# Nanobody substitutions against signal peptidase I

The target is signal peptidase I from a Dehalococcoidia bacterium.

Target sequence: MFAQKVIQLSTRLHHWIQGKRFRTISVKGNSMAPSFSNGTRISIDRNRYKMDRPILGDVVVFTHPGVKQTTFLKRIVGLPGDLIELKRERIFVNNQPVTANAKGPIGHSHLLDLMWTLERDEYFVLGDNTSDSLDSRRLGPIKLSWILGKVW

Starting nanobody (both chains are numbered sequentially): QVQLVESGGGLVQAGDSLRLSCAASGLTISDYIMGWFRQAPGREREFVASISSPSSPYYGTDSVKGRFAISRDNAKNTMYLQMNSLKPEDTAVYYCAARNARMVGSPYLYWGQGTQVTVSS

Computed backbone of the complex, before any changes:
Amino acid sequence: MFAQKVIQLSTRLHHWIQGKRFRTISVKGNSMAPSFSNGTRISIDRNRYKMDRPILGDVVVFTHPGVKQTTFLKRIVGLPGDLIELKRERIFVNNQPVTANAKGPIGHSHLLDLMWTLERDEYFVLGDNTSDSLDSRRLGPIKLSWILGKVW
Amino acid sequence: QVQLVESGGGLVQAGDSLRLSCAASGLTISDYIMGWFRQAPGREREFVASISSPSSPYYGTDSVKGRFAISRDNAKNTMYLQMNSLKPEDTAVYYCAARNARMVGSPYLYWGQGTQVTVSS
């Protein structure tokens, strides 16, 4: 009886932890290519940011209030306190160009240079495939509360 | 129409203090993240400080932290930058800027024309 009860409880706790912490999803689209190709299955740690904050280079899953029914997969390139500049379609973080935003498409654009200073709950994200990614260049910084988890 | 107008710049000596003001019209500063930026000749624009509601202030570099203090007076719709122990390296045009705190993802969209601060040695 004791051994069977202990095994049953441990099994239920394990299933509860697994169901609460990790989730497997399939990558849709090419915004994180070549790091994560379309159709790749990835594991998301849903508890990573309960006690910790995102760090530079983390790949995160989030939702955005301005884009309904869509779950995004992007890389953290800007942290709270960072100065973010979009100049001539390039991203600079604290005056340093971000390699994930290598010189890309030519925009002969009179677009104003854009600047953000990231608040304590804000992060800046880019897709690894900079030419085919809807990310913070269009959406602006994302909120910590929108992040569902970190790629394991 | 939104206007941000800086004032309070001028020529001062090293060690002096100066208070910059940013008077806003066409927006309510308590709804915005308000920021100070500066640009010295031949240099890129640099973040100095920001303040948002109901936030604490945020400062760009250790060299301004402890010497500069950002504040606002919502009743006057005016933001301030108190600059103490000024150094020649603080010489720049100082700009105020506003970022809509309630608009998701908004950058600093509104900028003043700037006020010159010159600190002689």

Every structure and binding outcome described here is computed rather than measured.

## Trial 1: Pro107Ser

What is your verdict on Pro107Ser: a predicted help, a hindrance, or neither for binding?

Prediction: A major hindrance. In the baseline, the best design so far, Pro107 of CDR3 rests against the target's Leu114 and Trp116. With serine, the nanobody cannot be placed reliably on the target. Proline offers a nonpolar ring and restricts the backbone, and losing both may unsettle the loop.

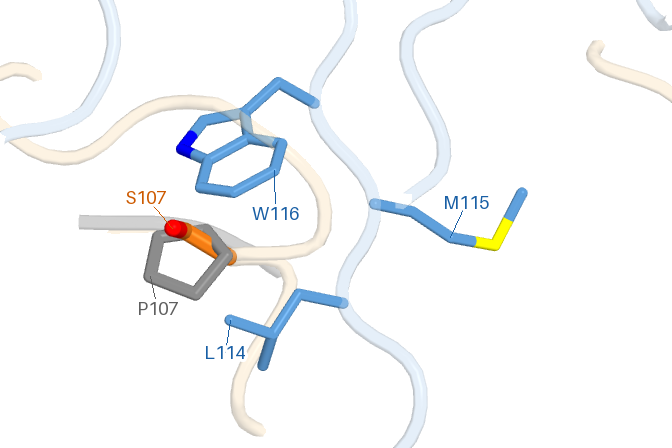
Pro107Ser overlaid on the baseline pose near Leu114 and Trp116, with the old side chain gray, the new one orange and target residues blue. Here and below, any dashes link polar atoms that lie close in one sampled model; the discussion ignores those that don't recur across predictions.

## Trial 2: Tyr58Leu

Is Tyr58Leu expected to enhance affinity, reduce it, or leave it alone?

Prediction: It enhances affinity. Tyr58 in CDR2 lies against the target's Gly81 and hydrogen-bonds to its backbone. Leucine keeps only the nonpolar contact, and the binder's Val104 loses touch with the target's Pro65. These losses do not explain the gain, though they suggest the tyrosine's hydrogen bond is dispensable. Leu58 joins the baseline.

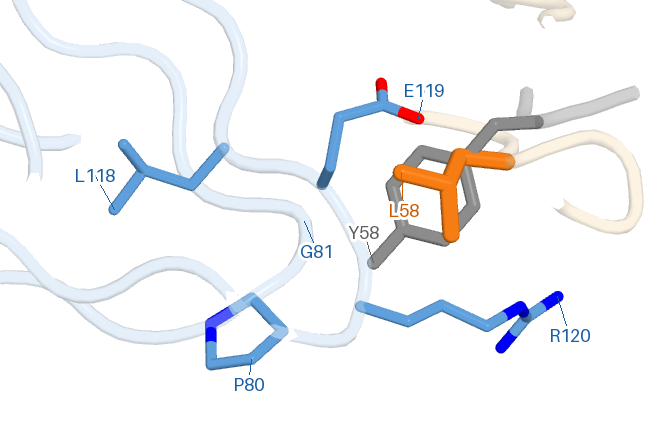
Tyr58Leu beside target residues Pro80 and Gly81.

## Trial 3: Pro107Ile

Where does Pro107Ile stand relative to the baseline in modelled binding?

Prediction: Far behind. Isoleucine is hydrophobic and might in principle replace proline against the target's Leu114 and Trp116, yet no dependable binding arrangement emerges. Nonpolar character alone appears insufficient here, so the baseline keeps proline.

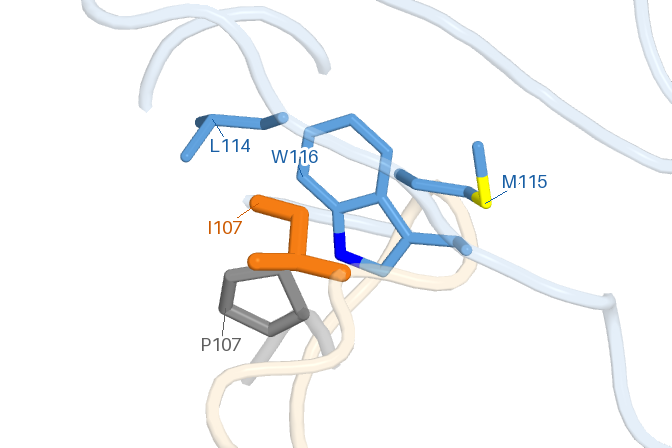
Pro107Ile overlaid on the baseline pose near the target's Leu114 and Trp116.

## Trial 4: Gly105Arg

In which direction, if any, does Gly105Arg move predicted binding?

Prediction: Sharply downward. Gly105 in CDR3 makes a backbone hydrogen bond to the target's Trp116, while the variant's position on the target is uncertain. A long, charged side chain may be hard to accommodate where there was none. Glycine stays.

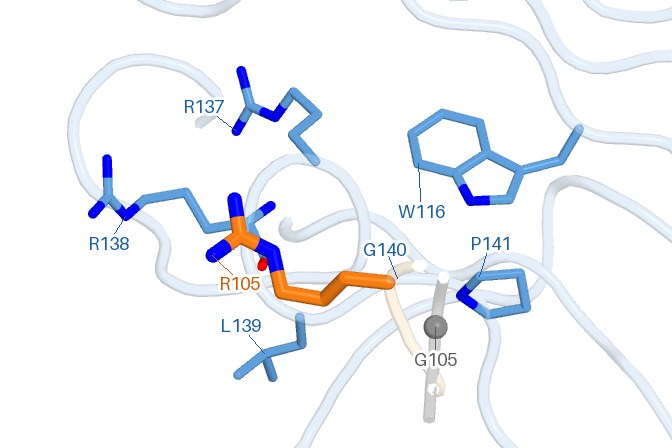
Gly105Arg near target residues Trp116, Arg137 and Arg138.

## Trial 5: Pro107Ala

You need a binder predicted to be at least as good as the baseline. Does Pro107Ala clear that bar?

Prediction: No, it falls far short. Proline's contacts with the target's Leu114 and Trp116 give way to an unresolved interface. Alanine is small and nonpolar, so excess bulk and polarity are unlikely causes. The missing ring is a more plausible one, and the substitution is dropped.

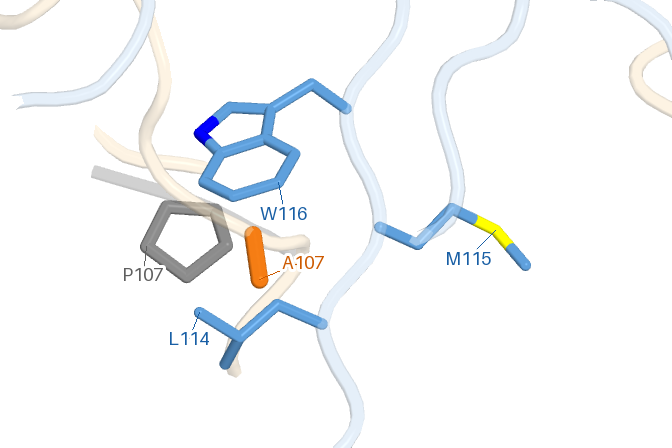
Pro107Ala overlaid on the baseline pose near the target's Leu114 and Trp116.

## Trial 6: Arg99His

Briefly: Arg99His and predicted binding?

Prediction: It impairs binding severely. Arg99 in CDR3 forms a salt bridge with the target's Glu122 and a hydrogen bond to the backbone of Thr117. The histidine variant yields no trustworthy complex. Shorter and mostly uncharged at neutral pH, histidine probably cannot serve both partners. Arginine stays.

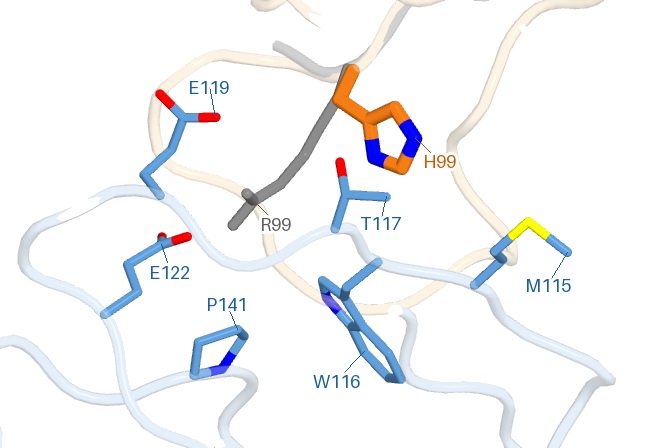
Arg99His overlaid on the baseline pose near the target's Thr117 and Glu122.

## Trial 7: Ala101Tyr

Would you expect Ala101Tyr to help binding, hinder it, or do neither?

Prediction: It helps. Ala101 in CDR3 has no consistent contact with the target. Tyrosine lies against the target's Glu119, Glu122 and Lys143 and hydrogen-bonds to Asp121 and Lys143. A broad ring with a polar tip plausibly suits this charged patch.

Elsewhere in the binder, Ser55 gains a hydrogen bond to Glu119, Ser106 gains a backbone hydrogen bond to Trp116, and Val104 meets Pro65 again. The benefit may therefore extend beyond the new side chain. Tyr101 joins Leu58 in the baseline.

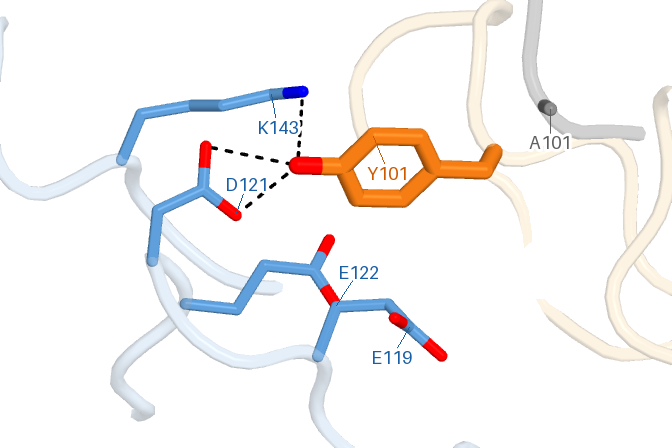
Ala101Tyr among target residues Glu119, Asp121, Glu122 and Lys143.

## Trial 8: Pro107Val

How would you categorize the computed effect of Pro107Val: affinity-enhancing, affinity-reducing or neutral?

Prediction: Strongly affinity-reducing. Valine is close to proline in size, but the variant has no reliable placement, and so no clear counterpart to the contacts with the target's Leu114 and Trp116. Together with serine, isoleucine and alanine, this points to a need for proline's particular shape or backbone constraint. Pro107 remains.

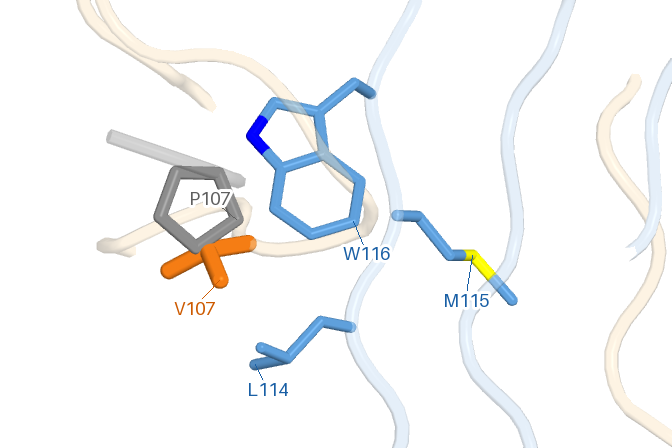
Pro107Val overlaid on the baseline pose near the target's Leu114 and Trp116.

## Trial 9: Gly105Arg

With Tyr101 now present, is Gly105Arg predicted to be ahead of, behind or level with the baseline?

Prediction: Behind. Arginine keeps glycine's backbone hydrogen bond to the target's Trp116, adds one to the backbone of Arg137, and leans against Arg138. However, the binder's Val104 loses its contacts with Pro65 and Trp146, and Tyr101 loses its bond to Asp121.

The new side chain seems to find room at its neighbors' expense, and nearby positive charge may add to the cost. The setback is milder than in trial 4, perhaps because Tyr101 helps hold the complex together. Glycine is retained.

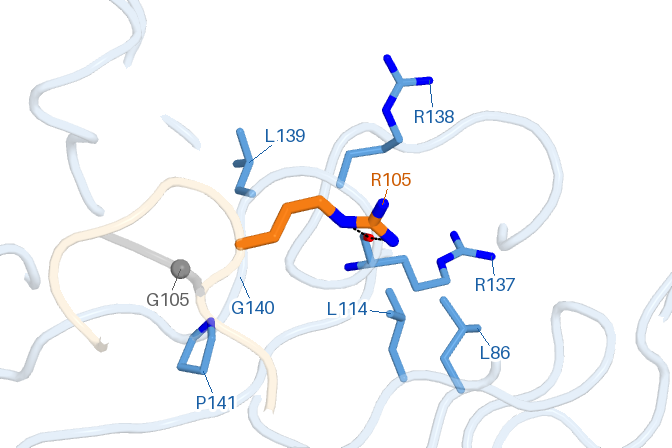
Gly105Arg near target residues Arg137 and Arg138.

## Trial 10: Ser55Leu

Does Ser55Leu shift modelled binding upward, downward or not at all?

Prediction: Steeply downward. Ser55 in CDR2 hydrogen-bonds to the target's Glu119, whereas the leucine variant has no well-defined bound position. Leucine lacks the hydroxyl and brings nonpolar bulk next to a charged group, either of which could be responsible. Serine stays.

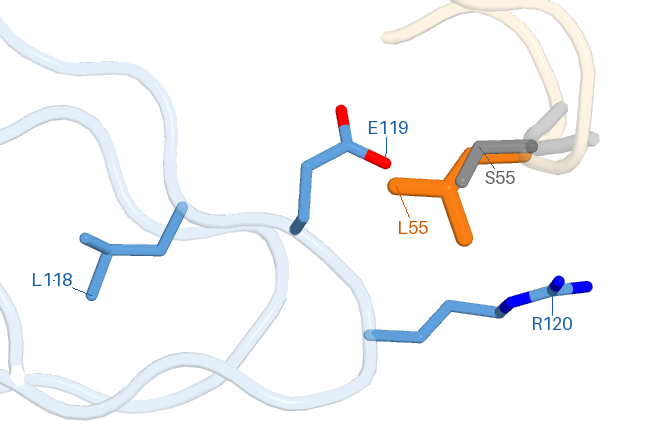
Ser55Leu overlaid on the baseline pose near the target's Glu119 and Arg120.

## Trial 11: Pro54Asp

Is Pro54Asp expected to bind at least as well as the baseline?

Prediction: Yes, it roughly matches it. Pro54 in CDR2 makes a backbone hydrogen bond to the target's Arg120. Aspartate forms no lasting contact, despite its opposite charge to that arginine, and the binder's Ser52 and Ser55 both lose their bonds to Glu119.

The contacts do not explain why this costs so little. The result does suggest that the trouble with Ser55Leu goes beyond a missing hydrogen bond. With no clear gain, the baseline keeps Pro54.

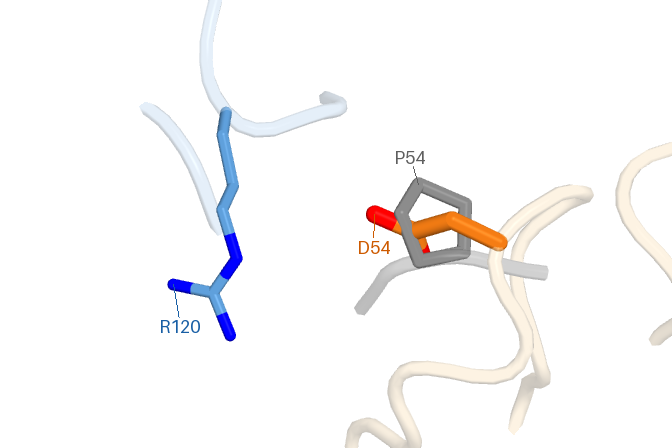
Pro54Asp near the target's Arg120.

## Trial 12: Arg99Met

In short, what does Arg99Met do to computed binding?

Prediction: It greatly impairs it. In this baseline, Arg99 rests against the target's Trp116 as well as bonding to Thr117 and Glu122. Methionine mimics arginine's flexible stem but lacks its charged, hydrogen-bonding tip, and no convincing complex results. The tip probably matters, and arginine is kept.

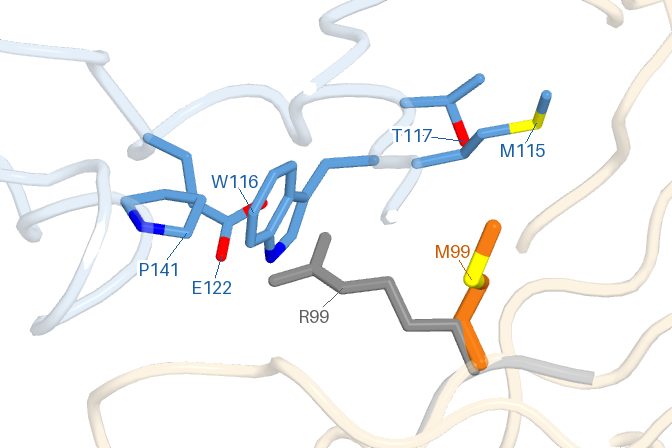
Arg99Met overlaid on the baseline pose near the target's Trp116, Thr117 and Glu122.

## Trial 13: Val104Trp

What is your call on Val104Trp: a predicted help, a hindrance, or neither?

Prediction: A serious hindrance. Val104 in CDR3 nestles against the target's Pro65 and Trp146. With tryptophan, it is unclear how the nanobody would sit. Both side chains are hydrophobic, so the much larger ring system may simply not fit. Valine stays.

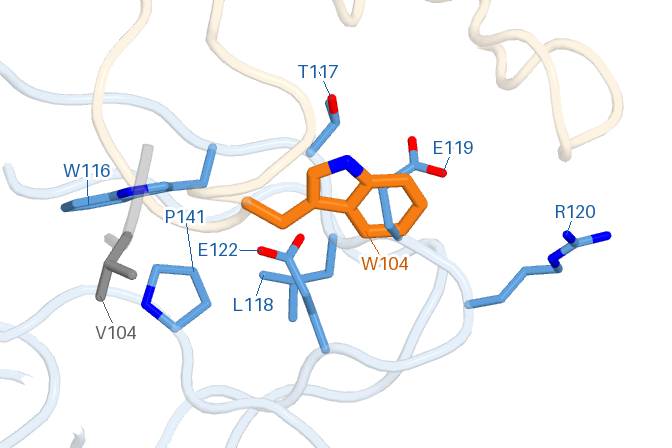
Val104Trp overlaid on the baseline pose, with target residues including Trp116, Glu122 and Pro141.

## Trial 14: Arg99Tyr

Would you class Arg99Tyr as raising, lowering or preserving predicted affinity?

Prediction: Lowering it substantially. Arginine's contacts with the target's Trp116, Thr117 and Glu122 give way to an uncertain arrangement. Tyrosine can donate a hydrogen bond but cannot form a salt bridge. Like histidine and methionine, it lacks arginine's combination of reach and dependable positive charge, the likely requirement here. Arg99 remains.

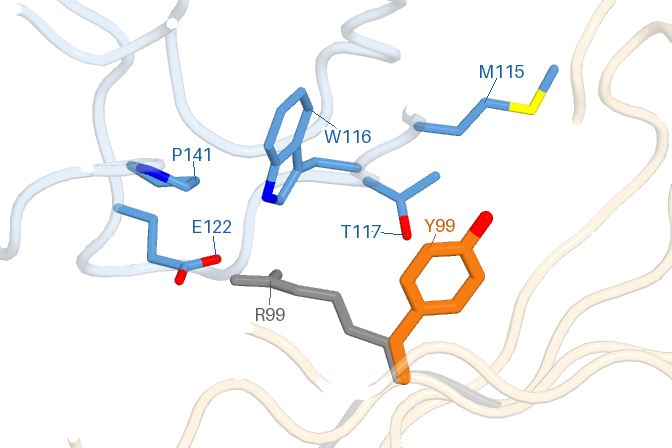
Arg99Tyr overlaid on the baseline pose near the target's Trp116, Thr117 and Glu122.

## Trial 15: Ile33Ser

Where does Ile33Ser stand against the baseline in predicted binding?

Prediction: Ahead. Ile33 in CDR1 presses against the target's Glu119, while serine only grazes Glu119 and Thr117. The binder's Ser55 gains a hydrogen bond to the backbone of Arg120. Tyr101 gains a backbone hydrogen bond to Lys143, though it gives up its packing against that residue and its bond to Asp121.

Removing nonpolar bulk beside a glutamate may let the neighboring loops settle more comfortably. Ser33 joins the baseline.

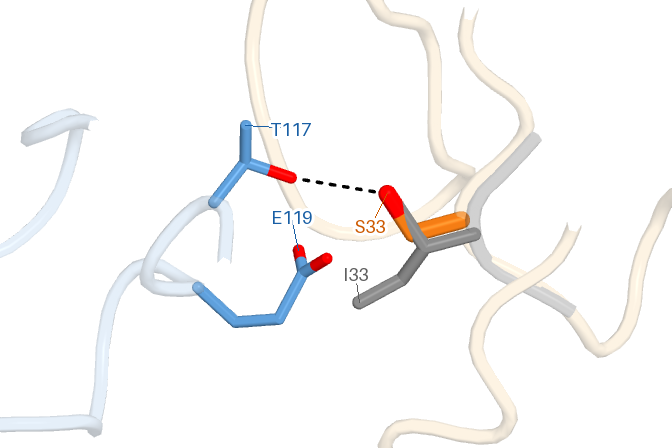
Ile33Ser beside target residues Thr117 and Glu119.

## The resulting design

The best design overall combines Tyr58Leu, Ala101Tyr and Ile33Ser. It is predicted to bind far better than the starting nanobody, with a confidently modelled interface.

Final sequence: QVQLVESGGGLVQAGDSLRLSCAASGLTISDYSMGWFRQAPGREREFVASISSPSSPLYGTDSVKGRFAISRDNAKNTMYLQMNSLKPEDTAVYYCAARNYRMVGSPYLYWGQGTQVTVSS

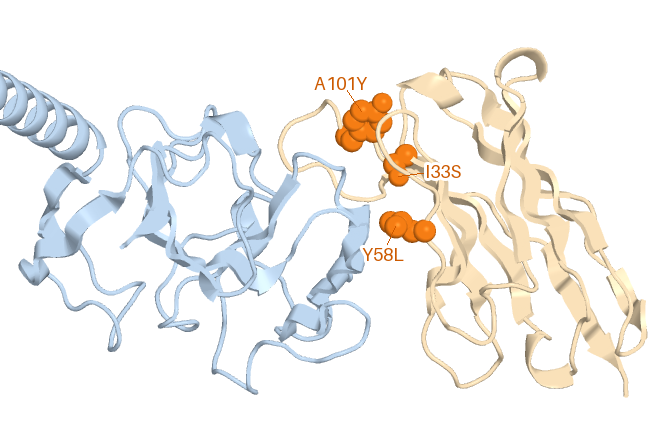
The final complex, with the target pale blue, the binder pale orange and the side chains that differ from the start as orange spheres.

## What this target wants from a binder

The predictions favor a CDR3 fitted closely to the target's strand from Leu114 to Thr117. They prefer proline at binder position 107 against Leu114 and Trp116, glycine at 105, and compact, nonpolar valine at 104 against Pro65 and Trp146. Arginine at 99 links the Thr117 backbone to Glu122.

Other binder contacts go untested by substitution. Tyr108 bonds to Met115 and Thr117, and Ser106 to Trp116. In the framework, Phe37, Arg45 and Trp111 surround Met115, Phe47 meets Leu83 and Thr117, and Glu44 forms salt bridges with Lys87 and Arg88.

Around the target's charged Glu119 and Arg120, the predictions favor small polar serines at binder positions 33 and 55, with tyrosine at 101 reaching Glu119 and Lys143. Leucine is preferred to tyrosine at 58, beside Gly81, and position 54 tolerates aspartate without benefit.

They argue against replacing Pro107, giving up the charge at 99, or adding bulk at 55, 104 or 105, even when a larger side chain makes new contacts of its own.